# Nanobody swaps against an RIIa domain-containing protein

The target was an RIIa domain-containing protein from Oxymonadida.

Target sequence: MDKGERIVLDERQKAQLEERSATMSEDYRRYVAEHPEIKQILSDFLCDVLTNKPEDVFQYGRDYFEAISKAYKEAT

Starting nanobody, numbered sequentially along the chain: QVQLQESGGGLVQAGGSLRLSCAASGGSISGFVMGWFRQAPGKEREFVAASSPFGGRTYYADSVRGRFTISRDNAKNTVYLEMNSLKPEDTAVYYCAALPALLGDPYRAEDYNFWGQGTQVTVSS

Predicted complex (target, then binder):
């Protein structure tokens, strides 16, 4: 089977991916509901990025979470 | 260990403005939620405002929303509280506090690990 630059899924393959995605989504929703801190950290980071608009988001994210880790160590 | 020192308190007439500063030393504030609390005589310490580690999210008590502004300058290791339209009810000792992000609730005084000595704000009628 010769494939160009794209992978094309047949209808059976699409259905299998959708079913696995739905099962993972339900499991993830339960996990996130049990851990409200996940949404808090992501929301705070996103709001901070959108407010400060760093040119290098990857480096900014590294600095952001390194600072949090260091503060945690000072308190424990 | 981070150490906090408030300044900028004083006597001001109702309707006036003050700007409080909280200088940190011994450690960086970058990874901390920084908060302001106040305590009037005979009352419990109450939440005023808080700022997320890099300042992108702010929290305010309903009683000060629209009148007070929290800000931070991590490069100067300093947090500010700009207080406008001051009322006699704002009279209190104001405390700066630090909570490592994600270790607690920004609204709860008992979750904050590090505290300043406080600065007196008195608003006369």
């Amino acid at each position: 089977m010769d494939k160009g630059e794209r992978i094309v899924l047949d209808e059976r393959q699409k259905a299998q991916l959708e079913e696995r995605s739905a099962t993972m989504s339900e499991d993830y929703r339960r996990y996130v509901a049990e851990h409200p801190e996940i949404k808090q950290i992501l929301s705070d980071f996103l709001c901070d990025v959108l407010t400060n608009k760093p040119e290098d988001v990857f480096q900014y994210g590294r600095d952001y979470f390194e600072a949090i880790s260091k503060a945690y160590k000072e308190a424990t | 260990q981070v150490q906090l020192q408030e300044s900028g308190g004083g006597l001001v007439q109702a309707g006036g403005s003050l700007r409080l500063s909280c200088a940190a030393s011994g450690g960086s504030i970058s990874g901390f939620v920084m908060g302001w609390f106040r305590q009037a005589p005979g009352k419990e310490r109450e939440f005023v405002a808080a700022s997320s580690p890099f300042g992108g999210r702010t929290y305010y008590a309903d009683s000060v929303r629209g009148r007070f502004t929290i800000s931070r300058d991590n490069a100067k290791n300093t947090v500010y509280l700009e207080m406008n339209s001051l009322k006699p009810e704002d009279t209190a000792v104001y405390y700066c506090a630090a909570l490592p992000a994600l270790l607690g609730d920004p609204y709860r005084a008992e979750d904050y690990n590090f505290w300043g000595q406080g600065t007196q704000v008195t608003v006369s009628s």

All structures and binding effects are computational predictions, not experimental measurements.

## Round 1

The binder's swaps were F54W and Y59F in CDR2 and L102F in CDR3. F54 had rested against target D48, Y60, D63, Y64 and A67, Y59 had grazed D44, and L102 had met Q40 and I41. The variant was predicted to hold the target about as firmly, and the start remained the working design. W54 lost target A67 but gained a backbone hydrogen bond with N52, F59 made no steady contact, and F102 added D44 and I68. The extra bulk brought no evident net benefit.

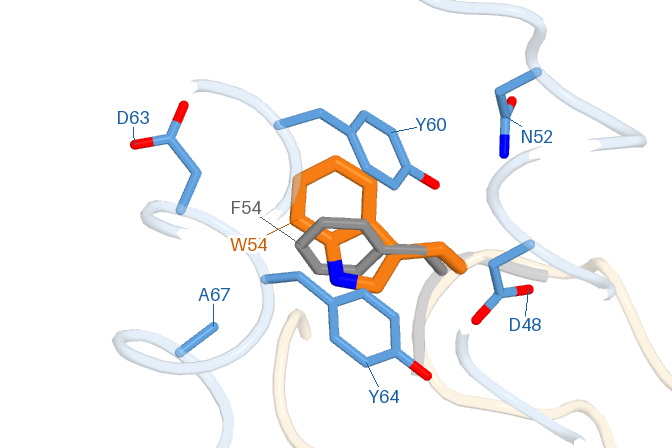
F54W near target D48, Y60 and Y64, with the old side chain gray, the new one orange and target residues blue. Each close-up shows one of several predicted models, with close polar atoms joined by dashes; only those that persist from model to model count as bonds in the text.

## Round 2

F32Y altered a CDR1 residue lying against target A71 and E74, and A101Y a CDR3 residue against I68. The modelled interface was plausibly more stable, and this became the working design. Y32 kept target A71 and hydrogen-bonded to E74. Y101 lay against target D44 and I68, hydrogen-bonding to D44 and the Q40 backbone. Tyrosine probably suited both sites because its ring covers nonpolar surface while its hydroxyl donates to a carboxylate.

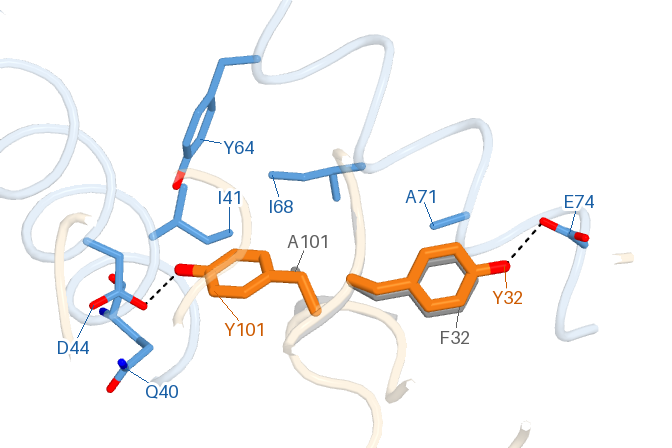
A101Y and F32Y near target Q40, D44, I68 and E74.

## Round 3

F54K accompanied P100I in CDR3. F54 had contacted target D48, Y64, A67 and N52, and P100 had covered A71 and A75. Checked in silico, the pair looked like a downgrade and was dropped. K54 retained only target D48 and Y64, while I100 traded A71 for Y72. Losing proline's rigidity or fit may have mattered, though neither swap was isolated.

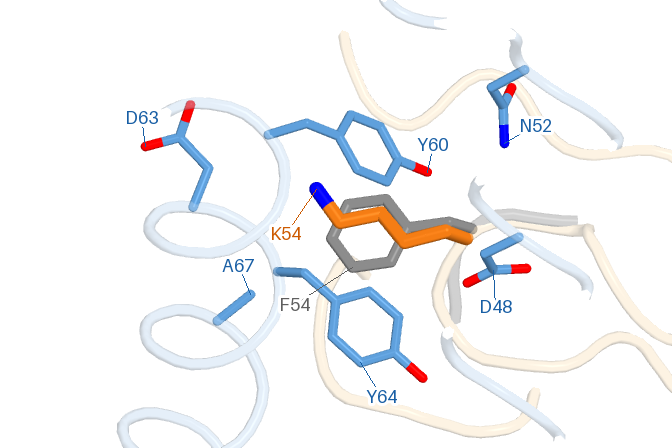
F54K near target D48, Y64 and A67.

## Round 4

S30A and V33I in CDR1 came with F54E. S30 had brushed target A67, V33 had no steady contact, and F54 had met D48, Y64, A67 and N52. Taking on these swaps was predicted to improve binding, and all were kept. A30 brushed target A67 and A71, I33 stayed uninvolved, and E54 lost A67. Binder Q1, G55 and N113 gained contacts with target E74, D48 and A75, respectively. A glutamate beside an aspartate is not obviously favorable, so a subtle reseating may explain the gain.

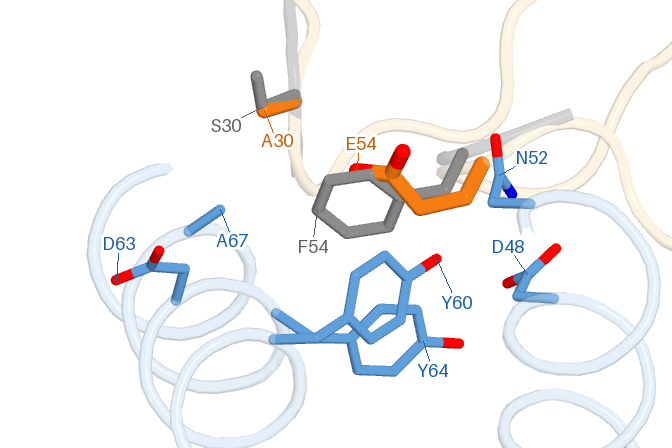
F54E and S30A near target D48, Y64 and A67.

## Round 5

R57N in CDR2 was paired with L102V. R57 had formed a salt bridge with target D44 and a hydrogen bond with S43, and L102 had met Q40 and I41. Compared with the working design, the variant showed a large loss of predicted affinity and was discarded. No reliable pose emerged. Asparagine lacks arginine's charge and valine lacks leucine's reach, so either could have contributed.

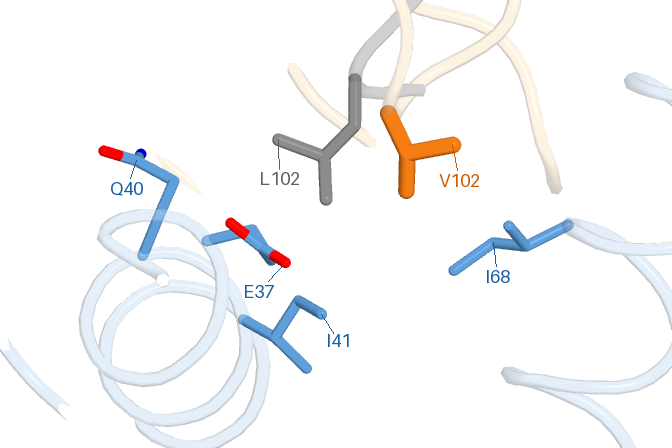
L102V, overlaid on the earlier pose, near target E37, Q40 and I41.

## Round 6

The swaps were E54F, P100V and Y101L. E54 had touched target D48, Y64 and N52, P100 had covered A71 and A75, and Y101 had engaged Q40, I41, D44 and I68. The binder was predicted to hold the target less firmly and was set aside. F54 exchanged target D48 for Y60, D63 and A67, and V100 exchanged A75 for Y72. L101 touched only Q40 and D44, and its inability to replace tyrosine's hydrogen bonds was a likely cost.

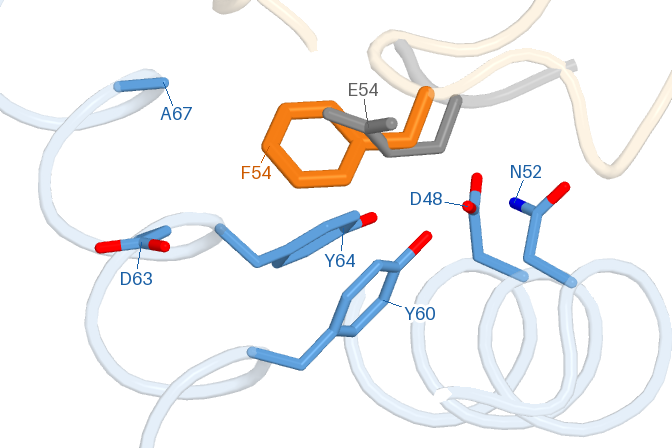
E54F near target D48, Y60, Y64 and A67.

## Round 7

Y32Q, G55H and L103N changed one residue in each CDR. Y32 had engaged target A71 and E74, G55 had made a backbone hydrogen bond with D48, and L103 had leaned on Y72. The interface was predicted to be far less stable, so none was kept. The binder could not be placed with confidence. Crowding at 55 or lost nonpolar packing at 32 and 103 could have been responsible.

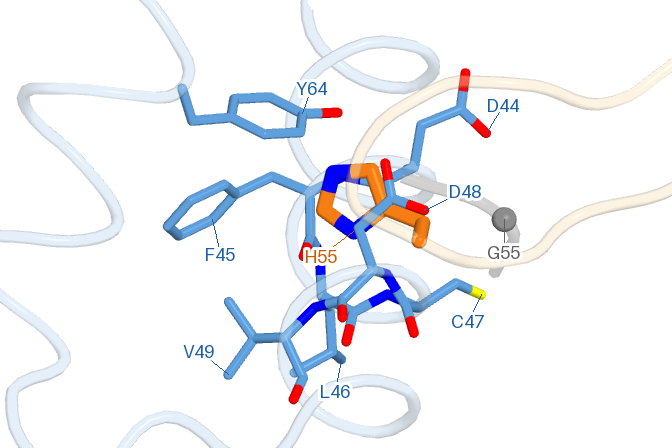
G55H, overlaid on the earlier pose, near target D44, C47 and D48.

## Round 8

P100V and N113Q replaced CDR3 residues that both touched target A75, with P100 also covering A71. In silico, the pair looked like a wash, and the working design stood. V100 met target A71 and Y72, Q113 had no steady partner, and binder F114 lost target E74. This edge seemed tolerant, suggesting that P100V was not the main cost in round 6.

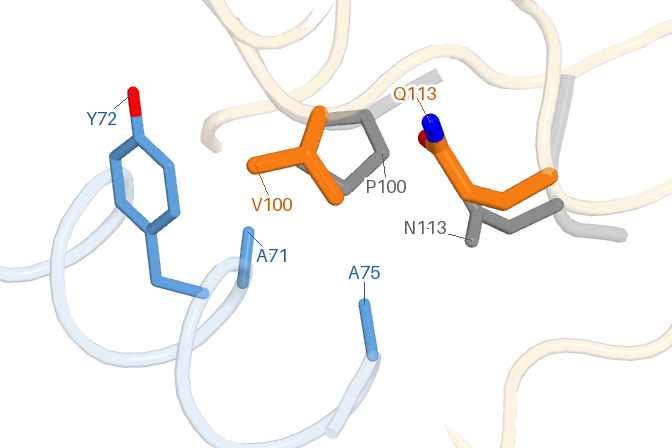
P100V and N113Q near target A71, Y72 and A75.

## Round 9

A30W replaced a residue skimming target A67 and A71, and E54Q one contacting D48, Y64 and N52. The predicted result was a large loss of binding, and both were dropped. W30 pressed against target D63 and A67, while Q54 kept its predecessor's contacts. Binder Q1 and V2 lost target E74, and G55 lost D48, suggesting that the bulky tryptophan nudged the binder out of position.

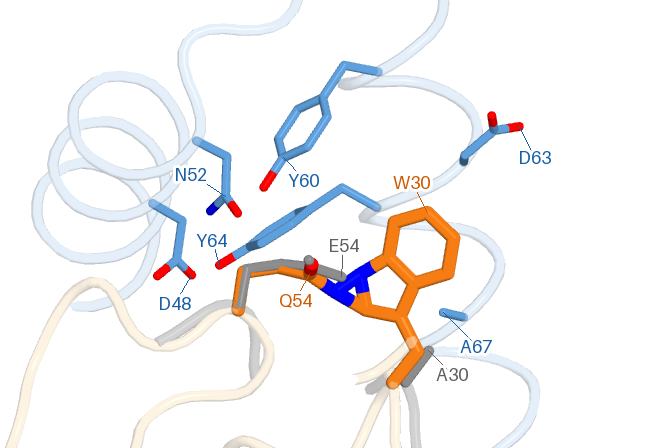
E54Q and A30W near target D48, D63, Y64 and A67.

## Round 10

P53I and G55R in CDR2 joined L102D. P53 had grazed target D48, G55 had hydrogen-bonded to it, and L102 had met Q40 and I41. Relative to the working design, predicted affinity fell sharply, and the variant was discarded. No dependable pose was found. Aspartate would put charge against nonpolar target I41 and near acidic E37, while the other swaps may have distorted CDR2.

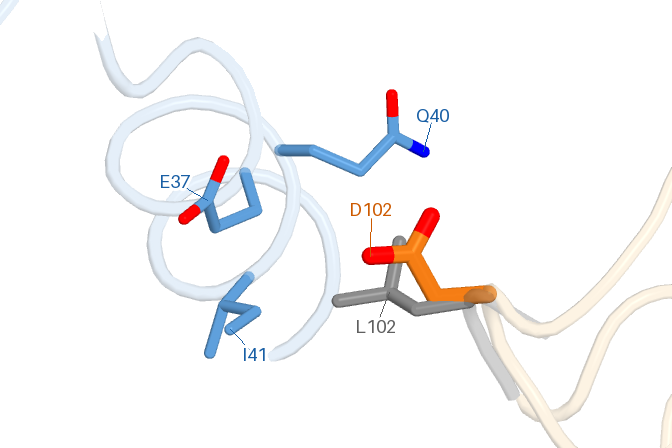
L102D near target E37, Q40 and I41.

## Round 11

Y32F, R57N and Y101L changed residues that had bonded to target E74, to S43 and D44, and to Q40 and D44, respectively. The modelled binder held the target far less firmly and was not kept. Its placement was uncertain. Two hydroxyls and a positive charge had gone together, probably leaving the target's acidic side chains short of partners.

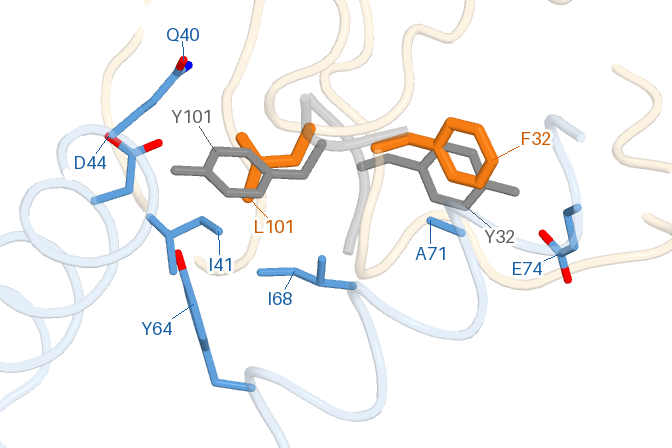
Y101L and Y32F near target Q40, D44, I68 and E74.

## Round 12

G31A altered a CDR1 glycine lightly touching target A67, I68 and A71, and Y101T the tyrosine spanning Q40, I41, D44 and I68. The computed interface was plausibly much less stable, and both were dropped. No trustworthy pose resulted. Threonine keeps a hydroxyl but probably could not reach as far, and even a methyl at 31 may have caused crowding.

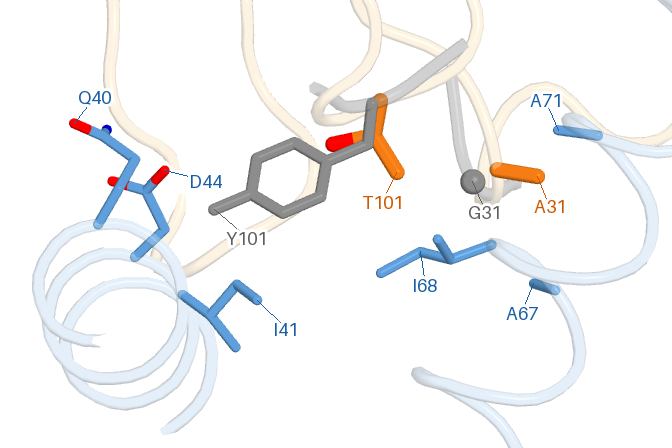
Y101T and G31A, overlaid on the earlier pose, near target D44, I68 and A71.

## Round 13

The swaps were E54Y, P100I and L103V. E54 had touched target D48, Y64 and N52, P100 had covered A71 and A75, and L103 had met Y72. Checked in silico, the set looked like a downgrade and was left behind. Y54 added target A67, V103 kept Y72, and I100 again traded A71 for Y72. Binder Q1, N113 and F114 lost contacts at target E74 and A75, hinting that the CDR3 swaps loosened this end.

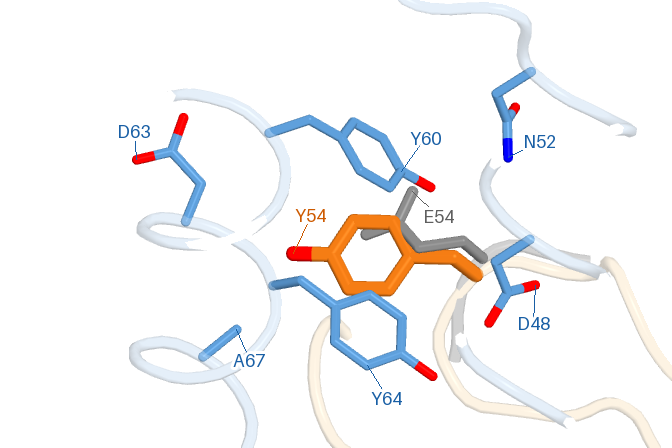
E54Y near target D48, Y64 and A67.

## Round 14

G31D, E54L and Y59R were combined. G31 had skimmed target A67, I68 and A71, E54 had contacted D48, Y64 and N52, and Y59 had grazed Q40. Adopting them was predicted to cost much of the binding, so the working design stood. The pose was unresolved. Aspartate facing a nonpolar patch was a plausible cause, though it was not tested alone.

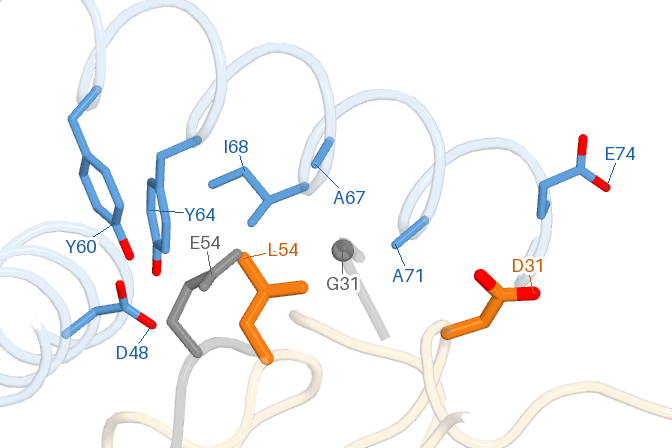
E54L and G31D near target D48, Y64, A67 and I68.

## Round 15

Y32F and Y101A restored the starting residues in place of the tyrosines bonded to target E74 and to Q40 and D44. Against the working design, the variant showed a steep loss of predicted affinity and was discarded. It had no convincing pose. This reversal of round 2 supported the value of the tyrosines as a pair.

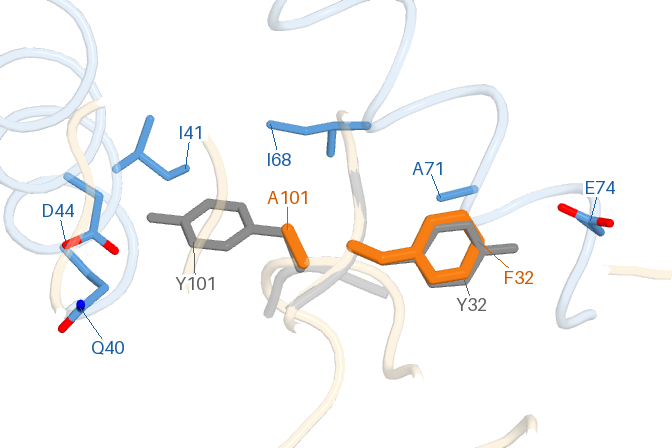
Y101A and Y32F, overlaid on the earlier pose, near target D44, I68 and E74.

## Round 16

G26H changed a CDR1 glycine brushing target E74, and G55K the glycine hydrogen-bonded to D48. The binder was predicted to hold the target much less firmly, and neither was retained. No pose was well supported. Together with the histidine and arginine variants, this suggested limited room at 55, although the swap at 26 could also have been costly.

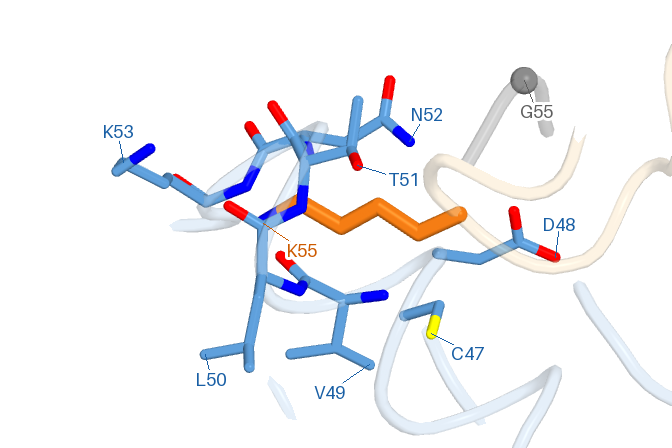
G55K, overlaid on the earlier pose, near target C47, D48 and T51.

## Round 17

Y32M, Y101K and N113S replaced residues engaging target A71 and E74, the patch around D44, and A75, respectively. The interface was predicted to be far less stable, and the set was dropped. The binder's position was again uncertain. Lysine might pair with target D44, but flexible chains apparently did not substitute for the two rings and their hydroxyls.

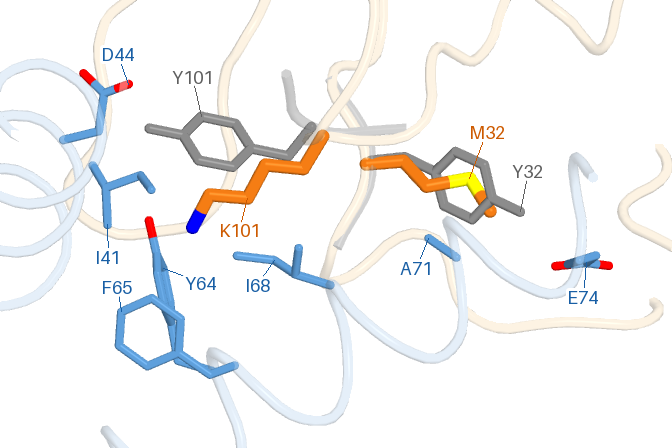
Y101K and Y32M, overlaid on the earlier pose, near target D44, I68 and E74.

## Round 18

E54K and G55A changed neighbors in CDR2. E54 had touched target D48, Y64 and N52, and G55 had hydrogen-bonded to D48. In silico, the pair looked like an upgrade and became the working design. K54 lay against target D44, Y64 and I68, while A55 kept the backbone bond and added D44 and C47. Binder L102 gained target E37, although V2, S52 and G56 lost hydrogen bonds. A snug methyl and a positive charge on acidic surface plausibly helped. Lysine had been part of round 3's predicted loss, so any benefit from it may depend on the accompanying residues.

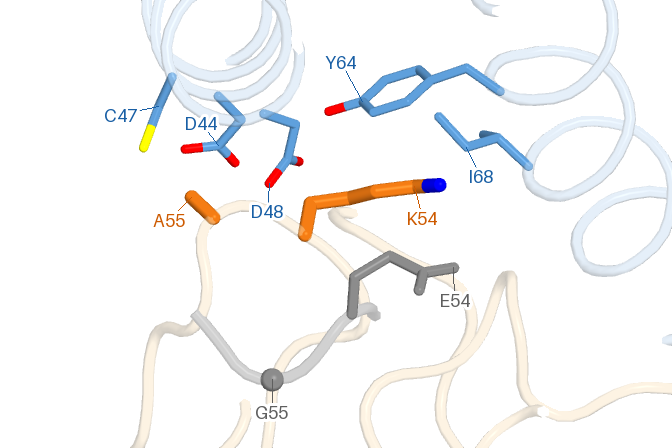
E54K and G55A near target D44, C47 and Y64, with the earlier binder overlaid on the new pose.

## Round 19

The swaps were K54E, R57N and L103N. K54 had met target D44, Y64 and I68, R57 had formed the D44 salt bridge, and L103 had leaned on Y72. Taking them on was predicted to cause a large loss of binding, and they were discarded. E54 sat close to the like-charged target D44, N57 only grazed it, and N103 still met Y72. Binder A55 lost target D44 and C47. Glutamate had been tolerated earlier alongside R57, so repulsion combined with the missing salt bridge was a likely cause.

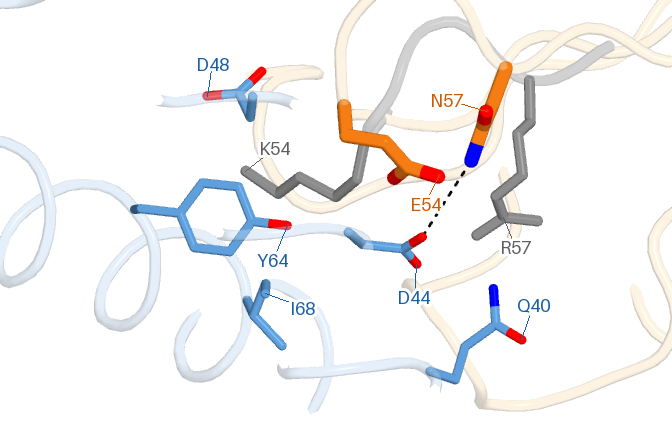
K54E and R57N near target D44 and D48.

## The resulting design and the target's preferences

The best design came from round 18 and carried S30A, F32Y, V33I, F54K, G55A and A101Y. It was predicted to bind far better than the start, with moderate confidence in the modelled interface.

Final sequence: QVQLQESGGGLVQAGGSLRLSCAASGGSIAGYIMGWFRQAPGKEREFVAASSPKAGRTYYADSVRGRFTISRDNAKNTVYLEMNSLKPEDTAVYYCAALPYLLGDPYRAEDYNFWGQGTQVTVSS

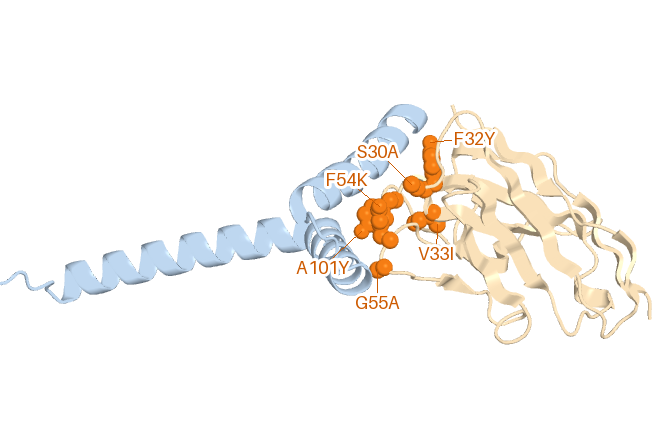
The whole final complex, with the target pale blue, the binder pale orange and side chains differing from the start as orange spheres.

The predictions favored surrounding target D44 with a salt bridge from binder R57, a ring and hydroxyl from Y101, and packing from K54 and A55. They favored a second tyrosine at binder 32 for target A71 and E74. Nonpolar residues completed the interface: L102 against target E37, Q40 and I41, L103 against Y72, and P100 against A71 and A75. Binder N113 and F114 also touched target A75, though the N113 contact appeared dispensable.

The predictions disfavored replacing either tyrosine or R57, adding bulk at binder 30 or 55, changing G31, and placing acidic side chains at 102 or beside target D44. Position 54 accepted varied chemistry, depending on context. Because every round combined swaps, these single-position preferences remain inferences.